User: My starting design is an antibody Fv against a DUF4162 domain-containing protein from Bacteroidota.

Target: MFSTHILPEVEATCDRILIINKGKIVADGTATTLRQQAQGQDIYHVRIEDGPVEEVRNRIRSLASVESVDILDAGRHRFEVISKPNIPSNRDLFNLSVQHKWVITEMIPFETKLEDIFRDLTMN

Starting design: VH: EVQLQQSGAELVRPGALVKLSCKASGFTISYYEIHWVKQRPEQGLELIGWIKAKKGETIYDPKFQDKASITADTSSNTAYLQLSSLTSEDTAVYYCARRLGGSRLYWGQGTTLTVSS VL: DIKMTQSPSSMSASLGESVTITCKASRDYDKRLSWYQQKPWKSPKTLIYYINLLKDGVPSRFSGSGSGQDYSLTISSLESDDTATYYCLQIGFLHLTFGSGTKLELK

Modelled complex:
């Protein structure tokens, strides 16, 4: 079992990751495929300014690529956007903001950390 | 509208096998985790396990590894929980739930299972 | 081992009082903590997700707080409809962990 501060180095230097727990292979793949097993939809944390928070949320909710949107911090105009499966929403978010003259000041893909996947897979 | 419709109440004998169903509407189960949760009378909620139907991937809580089998039929948009070697300890309400991201569950209405001699 | 330690297991309070229920997680999953209300014979109902975000339709007298491994649900100005069992839930990446529940009764 690896320490959490070692996992970023493993990710940077290894093409294939094999995780063994109690004598059995519990994961076998690349960092990308392991993250996909733990996370099935693209998730973005965005800050979108110059629009009313409720209107921004409502219009994001209506995008064809979006399954849900939540206001994470109304005062900071922060949202979590969950894409529909296999349909990334980031281009639609950009185009929507341009259309309404809103300003995207932050758009961060949320990615599951490999150490959290490792911990979840090695728990018994 | 996202809905999970679970099968009706079951009364079964000890040692029997039962298969509970959870039919989804408003979404395609193959793209989502469907979780099964047990609640014994006047007790808390316990995860049994979950399935991603597209690849048939399942994860079980170790407590239920030898008790439960989770499957799905994508053509009928239905997940199943099979329980074997039933005892009075299996008397409970069983919920299915769909996970959305890291923050939400959408719950079915529950199925009551009674194991009685 | 991931554990959720929820306290108290039960409590009684009067109408109009404020109560606080706590959960201590064995792990930090970066705000992946939710609170549910369950009335007898019904499915759990979401109150709060992401520690402090109220689900639409939940009264503002419910509030959540916490960080790291320590979380609270506060119900201010208790009403009779608040009689229920309350659960915290931590949503990991591959597993769900429930608190043991807090049964709240009004005097």
């Amino acid at each position: 079992m690896f320490s959490t501060h070692i996992l970023p180095e493993v990710e940077a230097t290894c093409d294939r990751i094999l995780i063994i727990n109690k004598g059995k292979i519990v994961a076998d793949g690349t960092a990308t495929t392991l993250r996909q097993q733990a996370q099935g939809q693209d998730i973005y944390h965005v800050r979108i300014e110059d629009g009313p928070v409720e209107e921004v949320r409502n219009r994001i909710r209506s995008l064809a690529s979006v399954e849900s949107v939540d206001i994470l911090d109304a005062g900071r105009h922060r949202f979590e956007v969950i894409s529909k499966p296999n349909i990334p929403s980031n281009r639609d978010l950009f185009n929507l903001s341009v259309q309404h003259k809103w300003v995207i000041t932050e758009m961060i893909p949320f990615e599951t950390k490999l150490e959290d996947i490792f911990r979840d897979l090695t728990m018994n | 509208e996202v809905q999970l419709q679970q099968s009706g109440a079951e009364l079964v004998r000890p040692g029997a096998l039962v298969k509970l169903s959870c039919k989804a509407s408003g979404f395609t189960i193959s793209y989502y985790e469907i979780h099964w949760v047990k609640q014994r009378p006047e007790q808390g909620l316990e995860l049994i396990g979950w399935i991603k139907a597209k690849k048939g991937e399942t994860i079980y809580d170790p407590k239920f590894q030898d008790k439960a089998s989770i499957t799905a039929d994508t053509s009928s948009n239905t997940a199943y929980l099979q329980l074997s070697s039933l005892t009075s300890e299996d008397t409970a309400v069983y919920y299915c739930a769909r996970r959305l991201g890291g923050s939400r569950l959408y719950w079915g209405q529950g199925t009551t299972l009674t194991v009685s001699s | 081992d991931i554990k959720m330690t929820q306290s108290p297991s039960s409590m009684s309070a009067s109408l109009g009082e404020s109560v606080t229920i706590t959960c201590k997680a064995s792990r930090d999953y970066d705000k992946r903590l939710s609170w549910y209300q369950q009335k007898p014979w019904k499915s759990p109902k979401t109150l709060i997700y992401y520690i402090n975000l109220l689900k639409d339709g939940v009264p503002s007298r419910f509030s959540g707080s916490g960080s790291g491994q320590d979380y609270s649900l506060t119900i201010s100005s208790l009403e009779s409809d608040d009689t229920a069992t309350y659960y915290c839930l931590q949503i990991g990446f591959l597993h769900l962990t429930f608190g043991s529940g807090t049964k709240l009764e009004l005097k």

How does it sit?

Model: All structures and outcomes here are model predictions, untested by experiment. Numbering is sequential along each chain; H: and L: mark the binder's heavy and light chains, and target residues have no prefix.

H:Y32 and H:R98 engage the target's acidic E67, H:R104 and L:Y49 engage D70, and L:Y50 hydrogen-bonds to E80. H:L100 rests against E67 and I82, while L:Y29, L:F93 and L:L94 gather around the helix carrying D120.

User: What does L:H95P do?

Model: It is expected to hurt, so the starting design stays. This CDR-L3 histidine only grazes D120, but with proline the model cannot place the binder reliably. Proline may distort the loop backbone.

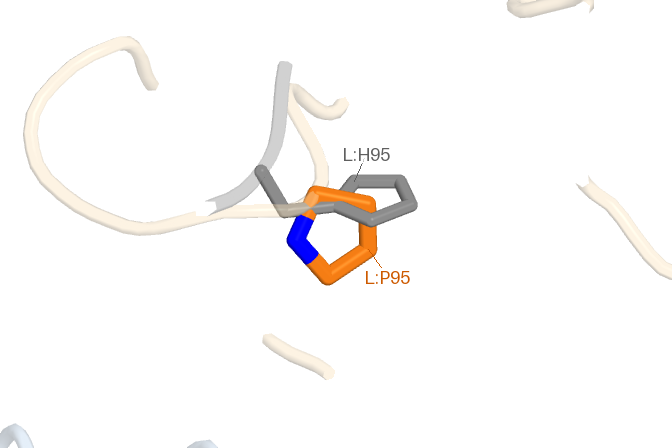
L:H95P is shown with the old side chain gray and the new one orange; target residues, blue in close-ups, are too distant to appear here. In every panel, a dashed line is a polar contact in that particular model; only those that persist from model to model count as bonds in the text.

User: And H:Y31Q/H:G102L?

Model: Predicted affinity is higher, making this the best design so far. In CDR-H1, glutamine lies against P85 as tyrosine does. In CDR-H3, leucine reaches I43 and F110, where glycine has no lasting contact. That hydrophobic packing is a plausible reason, though neither mutation is tried alone.

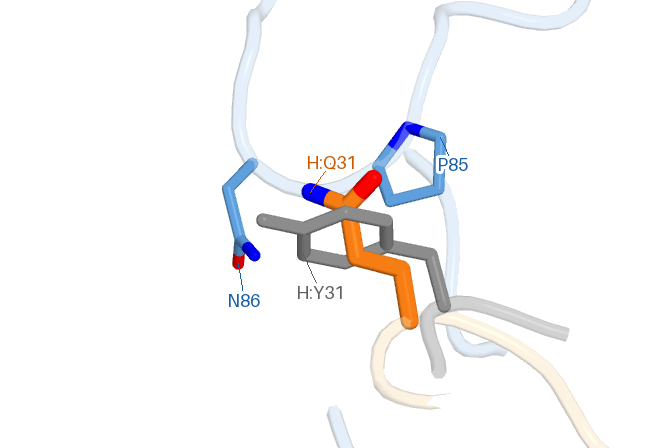
H:Y31Q is shown with target P85 and N86.

User: What about adding H:E33Q?

Model: This variant is more likely to bind, by the model, and is carried forward. The CDR-H1 glutamate hardly reaches Q37, whereas glutamine hydrogen-bonds to its backbone, probably because an amide can donate a hydrogen bond and a carboxylate cannot. H:E57 and L:L94 also settle against Q37.

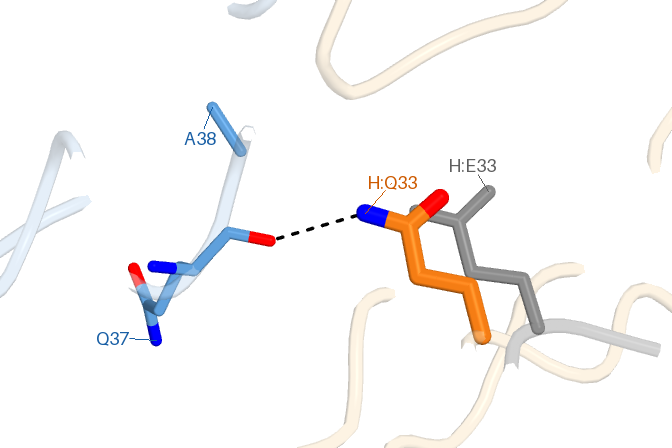
H:E33Q is shown with target Q37 and A38.

User: How does H:Q31N compare?

Model: Predicted affinity is about the same, so H:Q31 stays. The shorter asparagine still meets P85 and adds a hydrogen bond to N86. Light-chain packing against A38, M123 and N124 disappears, perhaps offsetting that bond.

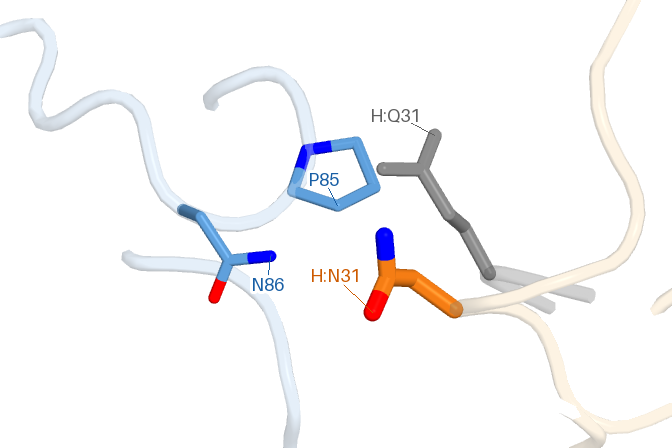
H:Q31N is shown beside target P85 and N86.

User: What happens with H:K54E/L:F93S?

Model: The pair is superior by the score, and both are kept. In CDR-H2, lysine only brushes N86, while glutamate hydrogen-bonds to it. In CDR-L3, serine gives up phenylalanine's packing against A38, F110, T112 and D116, sits against I117 and D120, and retains the backbone bond to D120. H:R99 and H:G101 gain hydrogen bonds to the A38 backbone and Q41, respectively. Neither mutation can be credited separately.

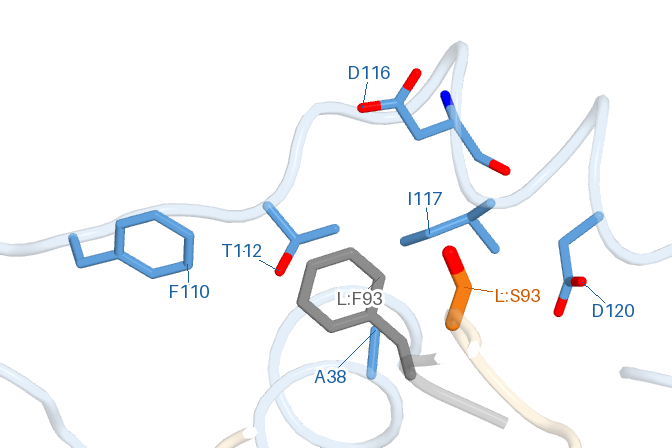
L:F93S is shown among target A38, F110, T112, D116, I117 and D120.

User: And H:L102I?

Model: Predicted affinity is lower, so leucine remains. Leucine touches Q39, I43 and F110, but isoleucine keeps only F110. The two are equal in size, which suggests that branching next to the backbone fits this patch poorly.

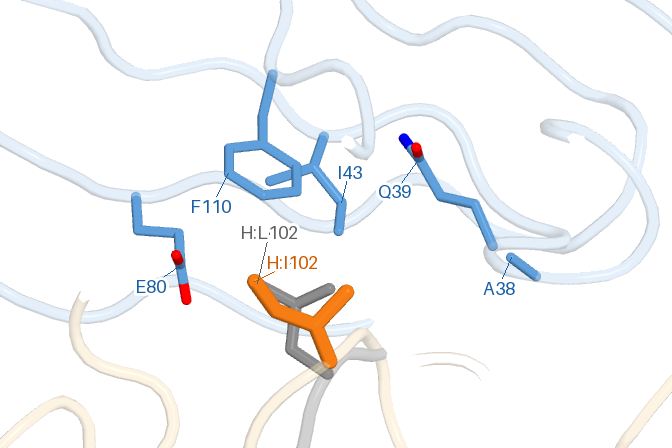
H:L102I is shown with target Q39, I43 and F110.

User: What about L:Y49L/L:Y50L?

Model: The model makes this variant far less likely to bind, and it is dropped. Framework residue L:Y49 hydrogen-bonds to D70, while L:Y50 in CDR-L2 bonds to E80 and leans on L72. The leucines scarcely reach these residues. Shorter and lacking hydroxyls, they seem ill suited to this acidic surface.

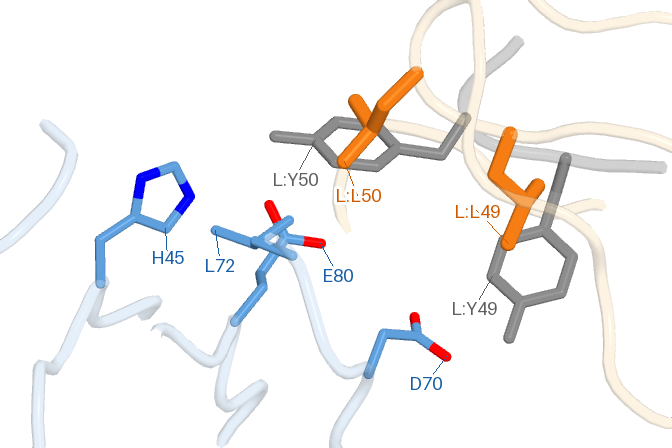
L:Y49L/L:Y50L is shown with target H45, D70, L72 and E80.

User: How does H:R98Y fare?

Model: It is inferior by the score to the best design so far. The CDR-H3 arginine forms a salt bridge with E67, whereas neutral tyrosine finds no stable partner. Losing the charge pairing is the likely cost.

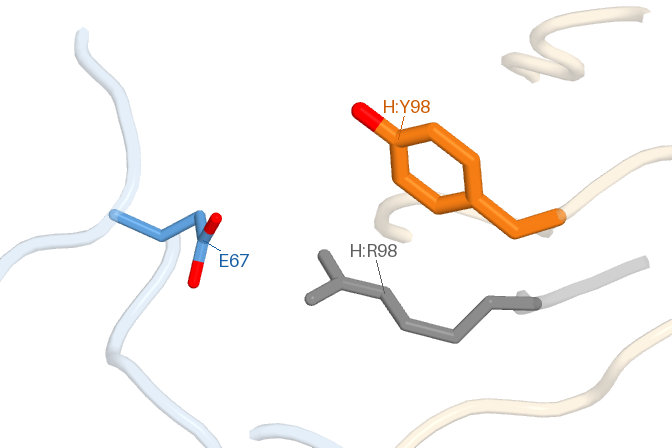
H:R98Y is shown beside target E67.

User: And L:Y50F?

Model: This mutation is expected to hurt, so tyrosine stays. Phenylalanine keeps the ring against L72 but loses both the hydrogen bond and the packing with E80. Only the hydroxyl differs, suggesting that hydrophobic bulk alone is insufficient here.

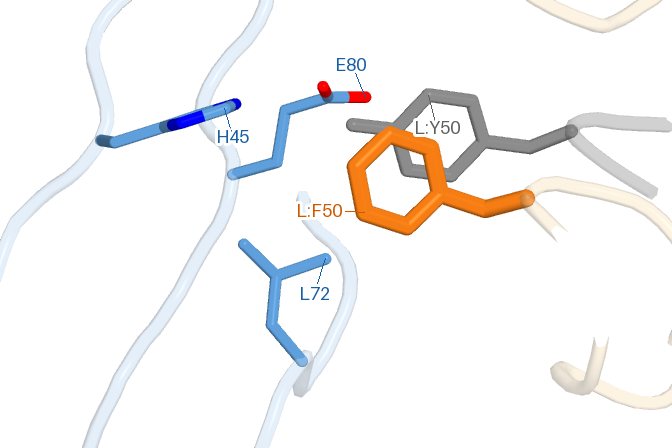
L:Y50F is shown with target H45, L72 and E80.

User: What does H:Y32N/H:R104S do?

Model: Predicted affinity is far lower, and neither is kept. Beforehand, H:Y32 in CDR-H1 hydrogen-bonds to E67 and lies against P85, while H:R104 in CDR-H3 bonds to S68 and forms a salt bridge with D70. Afterward, the model finds no dependable placement for the binder. The shorter, neutral side chains probably cannot replace those anchors, though each mutation's share is unknown.

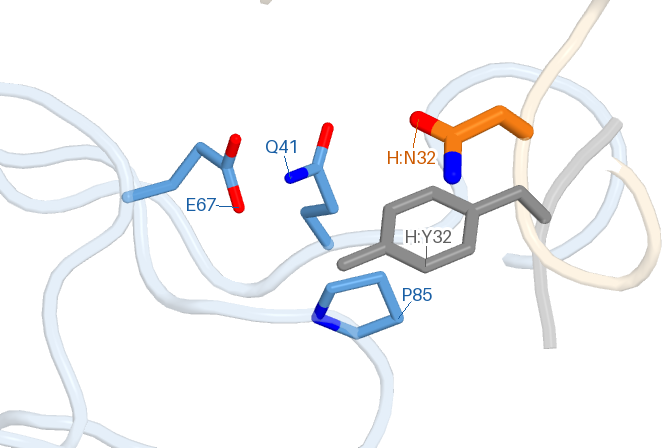
H:Y32N is shown with target Q41, E67 and P85.

User: How about L:Y29K/L:L94E?

Model: It is far inferior by the score and is set aside. In CDR-L1, lysine loses tyrosine's hydrogen bond and packing with D120. In CDR-L3, glutamate keeps leucine's contact with L121 and trades Q37 for A38 and D120. Despite a backbone bond to D120, its negative charge may be unwelcome there, but either mutation could be responsible.

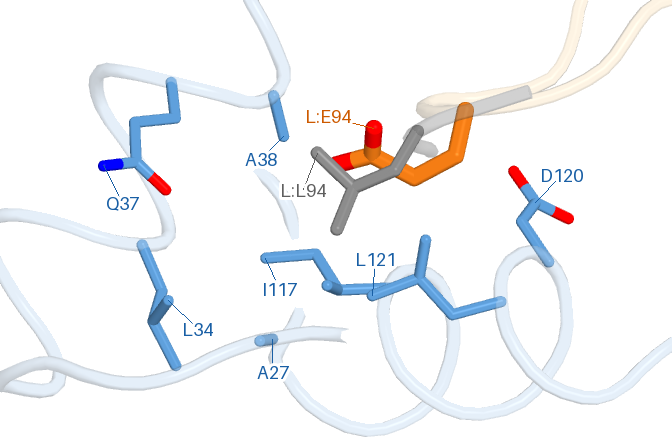
L:L94E is shown among target Q37, A38, D120 and L121.

User: And L:L94N?

Model: It is expected to help, and this becomes the best design so far. Asparagine exchanges leucine's packing against Q37 and L121 for a hydrogen bond to the V26 backbone. Nearby, L:R27 shifts from R119 to D120, plausibly easing repulsion between the arginines, although L:Y29 loses its bond to D120. A small neutral amide appears to suit this spot.

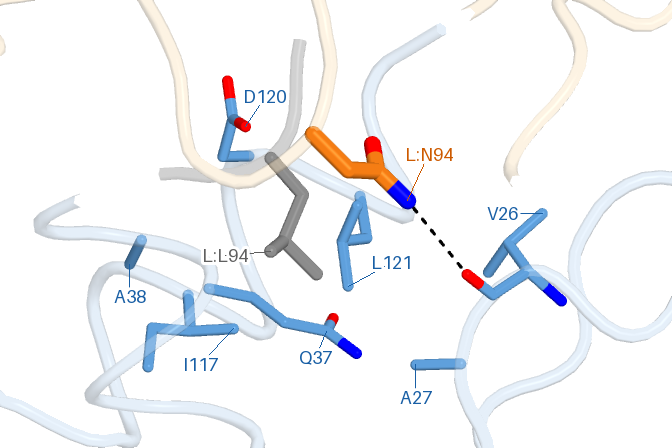
L:L94N is shown among target V26, Q37, D120 and L121.

User: What happens with H:K55V/H:E57L?

Model: Predicted affinity is lower, so neither carries forward. The original CDR-H2 residues only skim the target, and both replacements press against Q37. However, H:W50 loses Q37, and H:R99 loses its contacts with A38 and Q39. The new hydrophobic contacts may displace more useful ones.

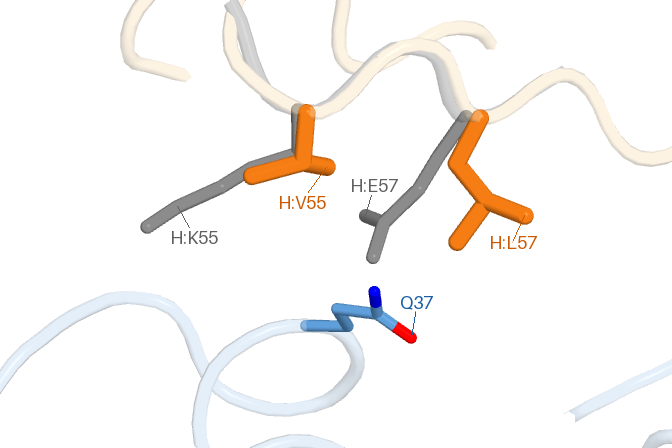
H:K55V/H:E57L is shown near target Q37, with the old binder laid onto the new pose.

User: And H:K52R/H:K55V?

Model: By the model, this variant is far less likely to bind, and it is discarded. H:K52 in CDR-H2 hydrogen-bonds to the G40 backbone; arginine bonds to the Q36 backbone instead, and valine makes no persistent contact. H:R99 and H:L102 both lose Q39. The bulkier arginine may shift the loops, but valine is never tried alone, so the blame cannot be divided.

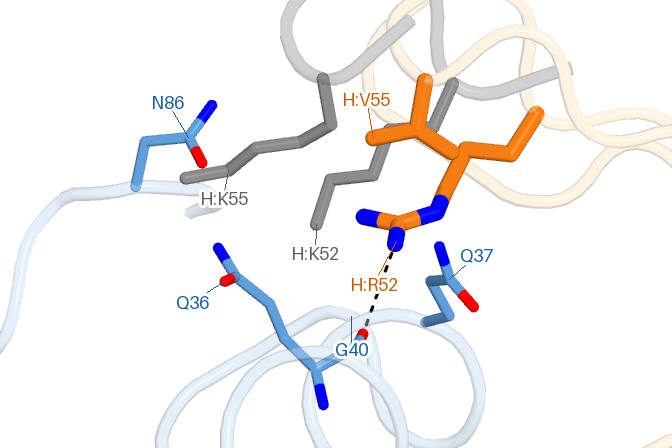
H:K52R/H:K55V is shown with target Q36, Q37, G40 and N86.

User: What does H:L102V do?

Model: It is expected to hurt, so leucine is retained. Valine holds Q39 but loses I43 and F110. Like isoleucine, it branches next to the backbone, so leucine's shape and reach seem necessary to span this patch.

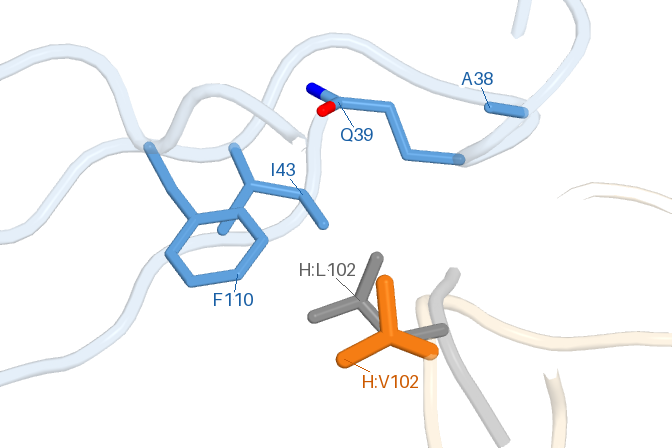
H:L102V is shown with target A38, Q39, I43 and F110.

User: Which design is best overall?

Model: The one carrying H:Y31Q/H:E33Q/H:K54E/H:G102L/L:F93S/L:L94N. Its predicted affinity is far higher than the starting design's, and its interface is modelled with confidence.

Final design: VH: EVQLQQSGAELVRPGALVKLSCKASGFTISQYQIHWVKQRPEQGLELIGWIKAEKGETIYDPKFQDKASITADTSSNTAYLQLSSLTSEDTAVYYCARRLGLSRLYWGQGTTLTVSS VL: DIKMTQSPSSMSASLGESVTITCKASRDYDKRLSWYQQKPWKSPKTLIYYINLLKDGVPSRFSGSGSGQDYSLTISSLESDDTATYYCLQIGSNHLTFGSGTKLELK

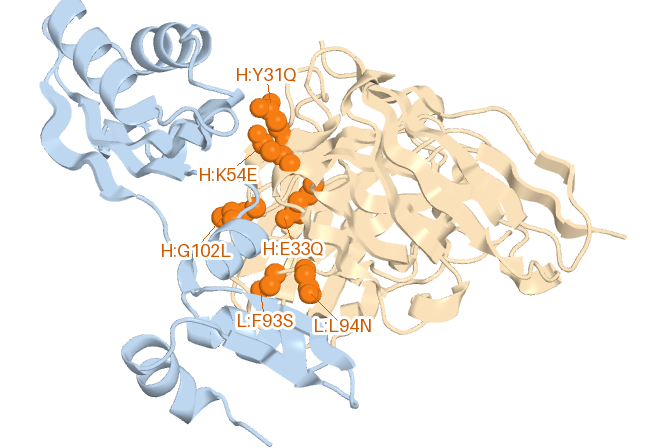
The whole final complex is shown with the target pale blue, the binder pale orange and side chains that differ from the start as orange spheres.

User: What does this target want from a binder?

Model: The predictions favor arginines and tyrosine hydroxyls facing its acidic strands: H:Y32 and H:R98 at E67, H:R104 and L:Y49 at D70, and L:Y50 at E80. They favor leucine at H:102, spanning Q39, I43 and F110, and neutral amides at H:33 and L:94 that hydrogen-bond to the target's backbone. H:Q31, H:E54 and L:S93 belong to favored variants, though each arrives with another mutation.

They disfavor stripping charges or hydroxyls from the residues facing those acidic strands, isoleucine or valine at H:102, and proline at L:95. On evidence from paired mutations only, they also argue against hydrophobic residues at H:55 and H:57, arginine at H:52, and lysine at L:29 with glutamate at L:94.